A nanobody against the ribosome-associated translation inhibitor RaiA

The target was RaiA from Pseudomonadota: MKLPLQVSFHGIDRSEALENLIAKEVEGLHKFDADLISCRVAIESEGRHQNQGRECSVRVALNAPGHEFIMNTKNEDAHAAVRAAFDSLARQVKDNAAKRRGN

The starting nanobody was: QVQLVESGGGLVQAGGSLRLSCVVSGSDSIILLAGWYRQAPGKQRELVAAINIDGITGYVDSVKGRFTISKDNAKKTVYLQMNSLKPEDTADYFCNLILEGPRDEEVWGQGTQVTVSS

The predicted pose of the binder on its target:
């Protein structure tokens, strides 16, 4: 069953590709914990620099029973920042699920 | 200025029901994500129910089948119907909303106390 997901974009245009990537990543987290309640993702463009590059930051707040996972990542490539955030979250979710089983 | 006005808390006996309401004041913004959190004395605040703009809901297992989150977009109101209440549901209940805007804003309510007597 899907969980409520909200994706917000600040200082950068909405991207269907990023939204789809995030939805896929959230679905992947259910492999480790079926009790996840909700997920919020905020993608922000940092201020402009003298260089042409822009840095994107990604904040993920993932709610489980009695516990909130928070991850922040930065990268010039928003897709890379998203993947890094969810890679780290997956480890945290897996470790927390193992603890809940008491093994 | 945006404010959330919560109501519906109170004292109820175990097995009873309450309906919490959260009304958005001072904004016409769309509710993108809504959640009800609760905090019992000495414990961390926890999310118990959430609903997004598409109407997809999520619940913590301890309230599944007993609590129902819903919204009325026209009234800018979010509800939590709480049935079959237990003493362990005793807590301050807080509404949390993400409202659509240039930078989507997170807003919290002041809380409403729910006390379930055995």
């Amino acid at each position: 069953m899907k969980l409520p997901l909200q994706v917000s974009f600040h200082g950068i245009d909405r991207s269907e590709a990023l939204e789809n990537l995030i939805a896929k990543e959230v679905e992947g987290l259910h492999k480790f914990d079926a009790d996840l309640i909700s997920c919020r993702v905020a993608i922000e463009s940092e201020g402009r620099h003298q260089n042409q590059g822009r840095e994107c930051s990604v904040r993920v707040a993932l709610n489980a029973p009695g516990h909130e996972f928070i991850m922040n990542t930065k990268n010039e490539d928003a897709h890379a920042a998203v993947r890094a955030a969810f890679d780290s979250l997956a480890r945290q979710v897996k470790d927390n699920a193992a603890k809940r089983r008491g093994n | 200025q945006v404010q959330l006005v919560e109501s519906g808390g109170g004292l109820v006996q175990a097995g009873g029901s309450l309906r919490l309401s959260c009304v958005v004041s001072g904004s016409d913004s769309i509710i993108l994500l809504a959640g009800w959190y609760r905090q019992a004395p000495g414990k961390q605040r926890e999310l118990v129910a959430a609903i997004n703009i598409d109407g997809i809901t999520g619940y913590v297992d301890s309230v599944k089948g007993r609590f129902t989150i819903s919204k009325d977009n026209a009234k800018k109101t979010v509800y939590l119907q709480m049935n079959s209440l237990k003493p362990e549901d005793t807590a301050d209940y807080f509404c949390n909303l993400i409202l659509e805007g240039p930078r989507d804003e997170e807003v919290w309510g002041q809380g409403t106390q729910v006390t379930v007597s055995s």

The site spanned RaiA's N-terminal segment and neighboring strands. Binder CDR2 lay along target K2 to L5, CDR1 met Q6, CDR3 reached S8 and R40, and the framework covered I37, N63 and P65. Numbering is sequential along each chain, without an antibody scheme. All structures and outcomes here were computed rather than measured.

Round 1 made G58V in CDR2, where glycine had grazed target P4 and I37. The change was predicted to reduce binding. No reliable pose emerged, perhaps because a branched side chain crowded a spot where the backbones ran close.

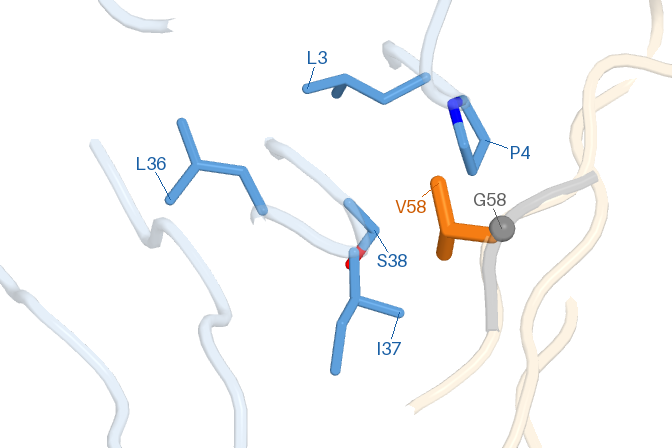
G58V laid onto the earlier pose near P4 and I37, with the old residue gray, the new one orange and the target blue. The close-ups each come from a single predicted structure, whose polar contacts are dashed; only those that persist from model to model count as bonds in the text.

Round 2 tried N52Y. This CDR2 asparagine had rested against target P4 and hydrogen-bonded to the backbone of L5. Predicted affinity decreased sharply. The complex could not be modelled with confidence, and the ring was probably too bulky to take over that short-range bond.

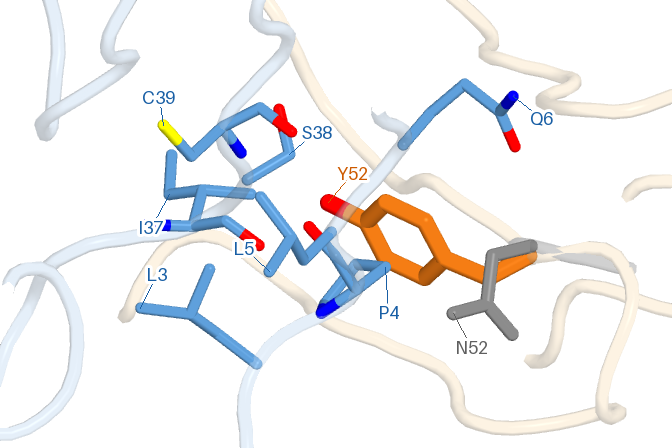
N52Y laid onto the earlier pose near target P4, L5 and Q6.

In round 3, G58I again replaced the glycine beside target P4 and I37. The variant was a much weaker predicted binder than the best design so far. Its placement was uncertain, and the steeper loss than with valine suggested a shortage of room.

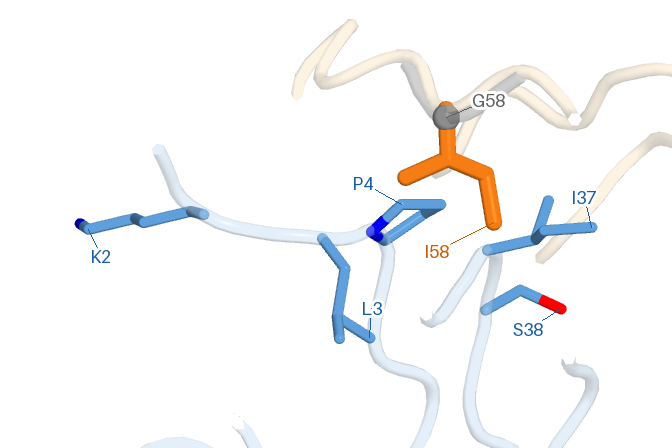
G58I laid onto the earlier pose near target P4 and I37.

Round 4 made I56G, removing a CDR2 side chain that lay against target K2, L3 and P4. The computed consequence was greatly weakened binding. No dependable pose remained, plausibly because glycine offered no nonpolar cover for that segment.

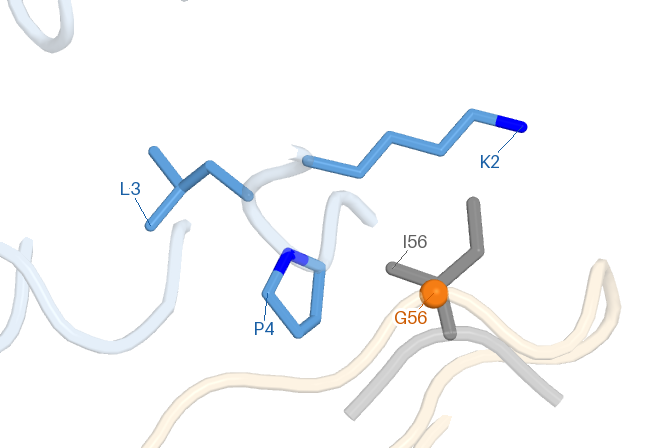
I56G beside target K2, L3 and P4.

Round 5 combined L33F/A50G/N52S. Binder L33 had brushed target P4, Q6 and R40, A50 had brushed P4 and S38, and N52 had held the L5 backbone. The predicted verdict was strongly destabilizing for binding. With no trustworthy pose, the loss could not be traced to any one change.

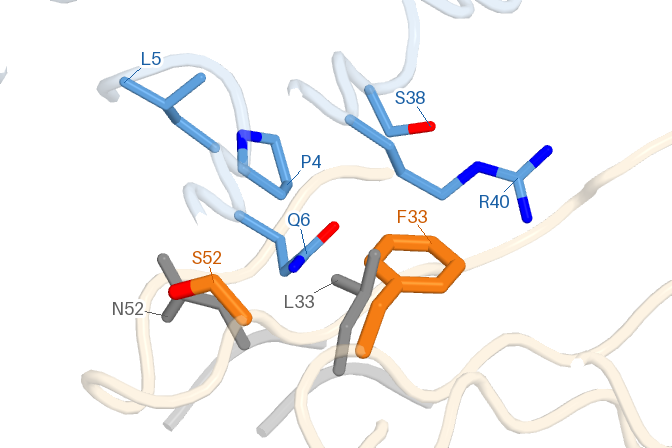
L33F and N52S near target P4, L5, Q6, S38 and R40.

Round 6 tested L33Y in CDR1, replacing the leucine that lightly met target P4, Q6 and R40. The prediction was enhanced binding, and the change was kept. Tyrosine settled against target Q6, S38 and R40 and hydrogen-bonded to S38. Binder D104 also pressed against target S8, and binder E106 gained a salt bridge to R40. A ring with a polar tip seemed to suit this polar patch, filling space while supplying a bonding partner.

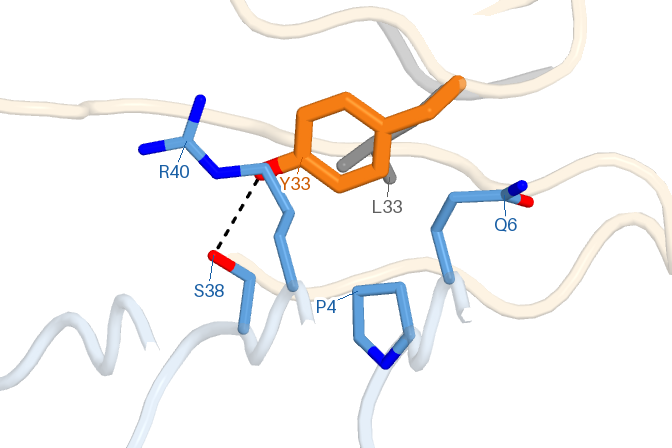
L33Y among target P4, Q6, S38 and R40.

Round 7 made I56Y, exchanging the isoleucine that covered target K2, L3 and P4. Predicted affinity increased, and this became the best design so far. Tyrosine kept close contact only with P4. Aromatic rings stack well on proline, which may have compensated, though the contacts alone did not explain the gain.

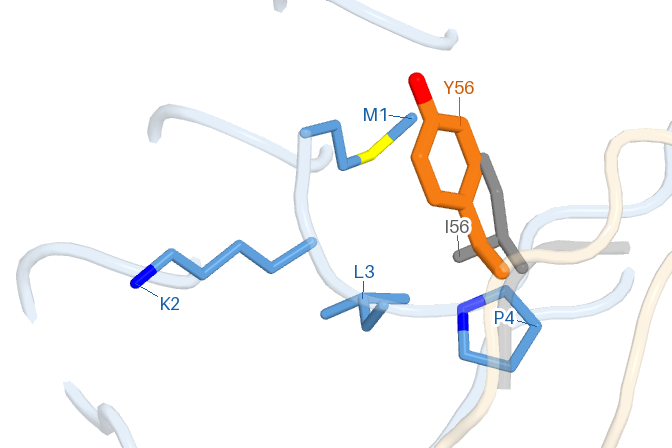
I56Y beside target K2, L3 and P4.

Round 8 combined G58S/Y59F/R103V. Binder G58 had skimmed target P4 and I37, and Y59 had skimmed I37, while R103 in CDR3 lay against H10 and formed a salt bridge with E44. The variant was predicted to bind far more weakly than the best design so far. Its pose was unresolved. Crowding at position 58 and removal of the charge pair were both plausible causes.

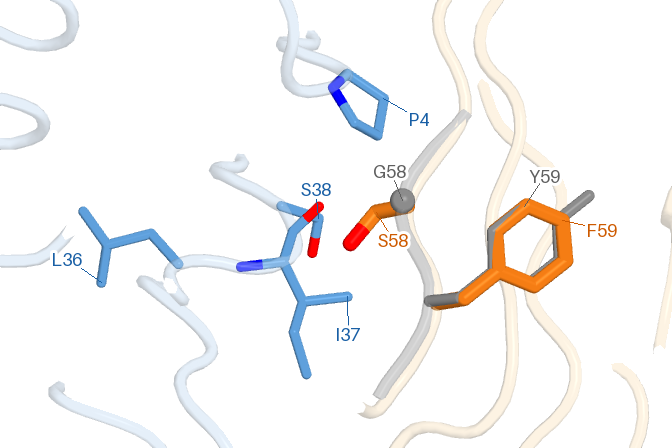
G58S and Y59F laid onto the earlier pose near target P4, I37 and S38.

Round 9 tried L32K, at a CDR1 leucine resting on target Q6. The modelled consequence was much weaker binding. Lysine still met Q6, but binder Y37 lost a hydrogen bond to target R40. Replacing a compact nonpolar group with a flexible, charged one may have shifted the binder's seating.

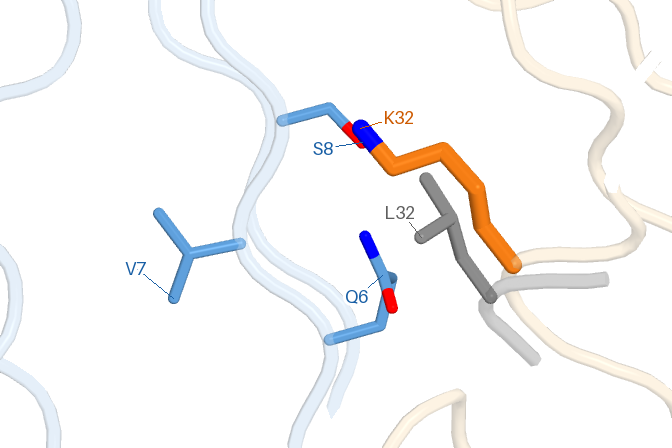
L32K near target Q6, V7 and S8.

Round 10 made I53P, at a CDR2 position with no consistent target contact. The predicted verdict was neutral for binding, and the change was not adopted. Proline only brushed target L5 and Q6, apparently too lightly to matter.

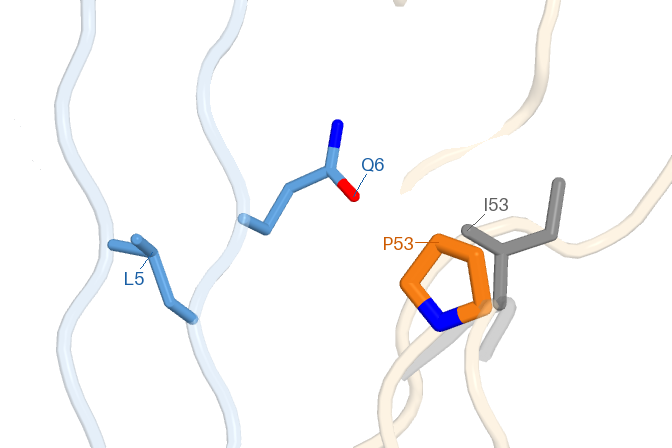
I53P near target L5 and Q6.

Round 11 combined L32I/Y56N/I98V, whose original residues lay against target Q6, P4 and R40, respectively. Together they were predicted to reduce binding severely. Binder I32 only grazed target Q6 and S8, V98 grazed Q6 and R40, and N56 met K2 instead of P4. Binder Y37 lost its bond to R40. Looser packing in several places probably contributed, though no change was isolated.

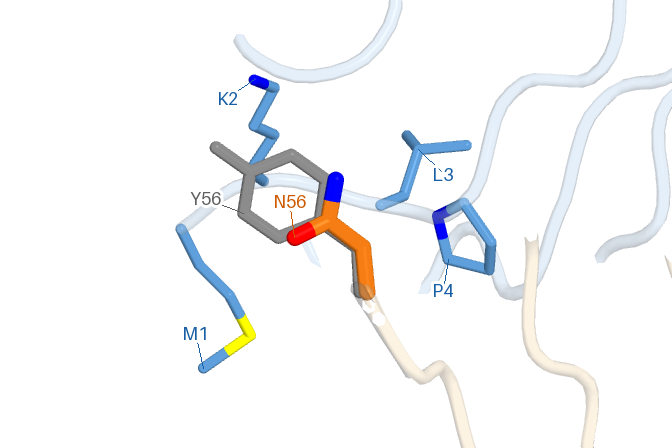
Y56N beside target K2, L3 and P4.

Round 12 introduced L32G/T57S/D104Q. Binder L32 had leaned on target Q6, T57 had skimmed K2 and P4, and D104 had nestled against S8 and hydrogen-bonded to it. Computed affinity fell steeply. No credible pose was found, so lost packing at Q6 and altered bonding at S8 remained only candidate explanations.

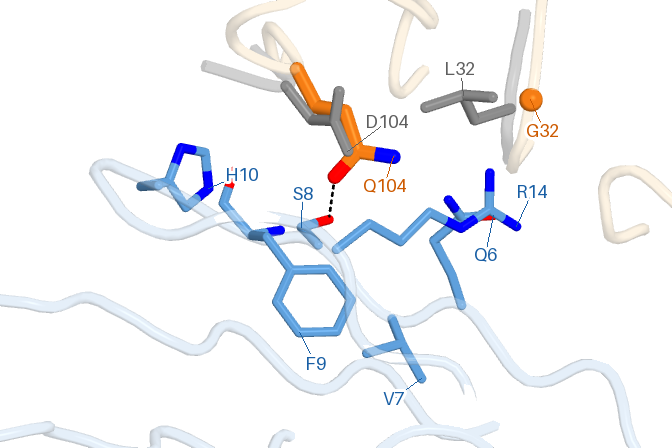
D104Q and L32G near target Q6, S8, H10 and R14.

Round 13 tested Y56Q, replacing the ring on target P4. This was a far weaker predicted binder than the best design so far. Glutamine still reached P4, but binder L32 lost its packing against target Q6, and binder Y37 its bond to R40. Position 56 appeared to need a substantial hydrophobic surface, which isoleucine and tyrosine both offered.

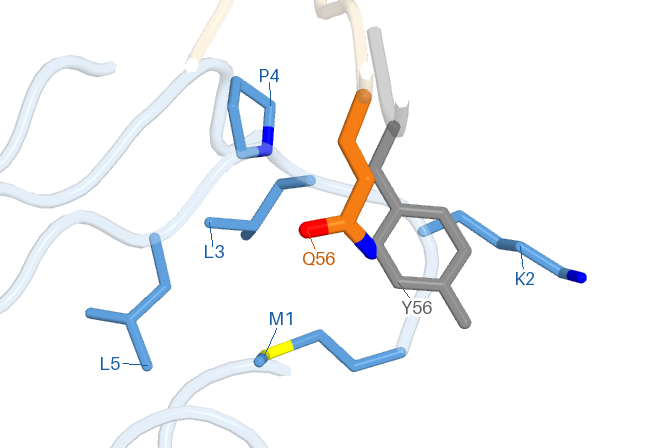
Y56Q beside target K2, L3, P4 and L5.

Round 14 made N52T, at the asparagine that touched target P4 and bonded to the L5 backbone. The predicted consequence was weakened binding. Threonine lay against both residues but made no hydrogen bond, suggesting that packing could not replace it.

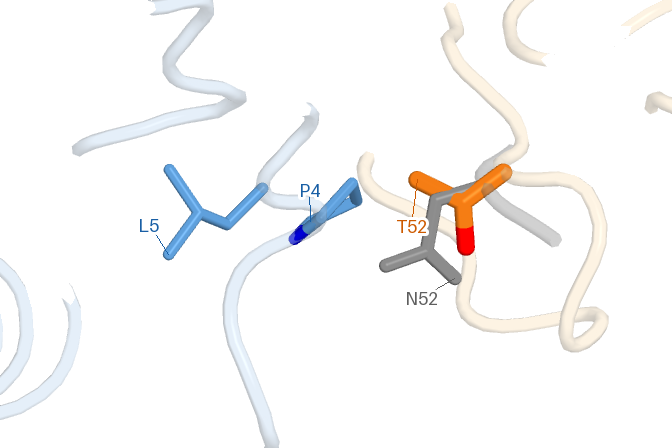
N52T beside target P4 and L5.

Round 15 combined N52D/I53P/Y56I. Binder N52 had contacted target P4 and the L5 backbone, I53 had no stable partner, and Y56 had rested on P4. The predicted verdict was stabilizing for binding, and all three were carried forward. Binder D52 kept the backbone bond while fitting against P4 and L5, P53 brushed L5 and Q6, and I56 covered K2 and P4. Binder I98 also gained contact with target Q6. Aspartate has nearly asparagine's shape and can accept a bond from a backbone NH, while proline may have stiffened the loop. Still, I53P alone had been neutral and Y56I undid an earlier gain, so no single change could be credited.

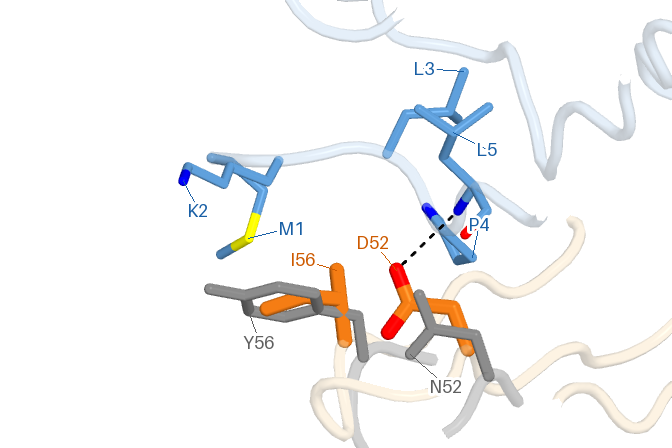
N52D and Y56I along target K2, L3, P4 and L5.

Round 16 tried L32F, again replacing the leucine on target Q6. The change was predicted to reduce binding greatly. Phenylalanine scarcely met Q6, and binder R103 lost both its contact with target H10 and its salt bridge to E44. The larger ring may have displaced CDR3.

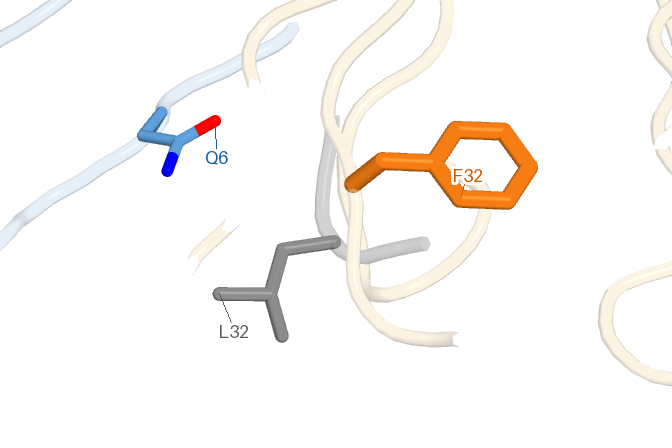
L32F beside target Q6.

The best design overall came from round 15 and differed from the start by L33Y/N52D/I53P. It had a confidently modelled interface and was predicted to bind far better than the starting nanobody.

Its sequence was: QVQLVESGGGLVQAGGSLRLSCVVSGSDSIILYAGWYRQAPGKQRELVAAIDPDGITGYVDSVKGRFTISKDNAKKTVYLQMNSLKPEDTADYFCNLILEGPRDEEVWGQGTQVTVSS

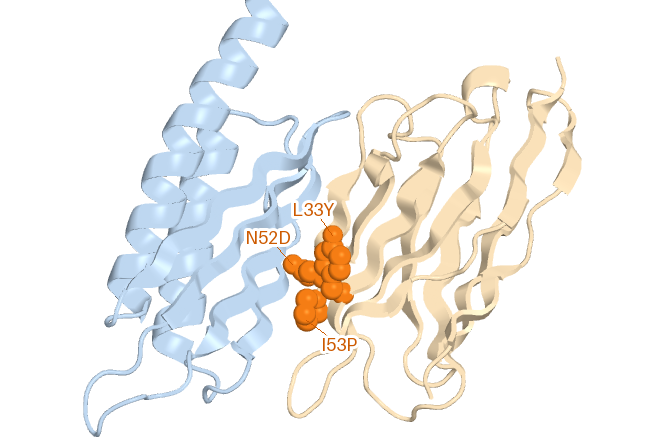
The final complex, with the target pale blue, the binder pale orange and the changed side chains as orange spheres.

Against RaiA, the predictions favored tyrosine at binder position 33, spanning target Q6, S38 and R40, and leucine at 32, against Q6. Along the target's N-terminal segment, they favored aspartate or asparagine at 52 to bond with the L5 backbone, isoleucine or tyrosine at 56 to cover P4, and glycine at 58. Position 53 tolerated proline.

The favored design also retained nonpolar binder L47 and V60 around target I37, and I98 against Q6 and R40. Its CDR3 paired binder R103 with target E44, D104 with R14 and S8, and E106 with R40, although these positions were never varied alone.

The predictions argued against branched side chains at binder position 58, tyrosine or threonine at 52, glycine or an amide side chain at 56, and lysine or phenylalanine at 32.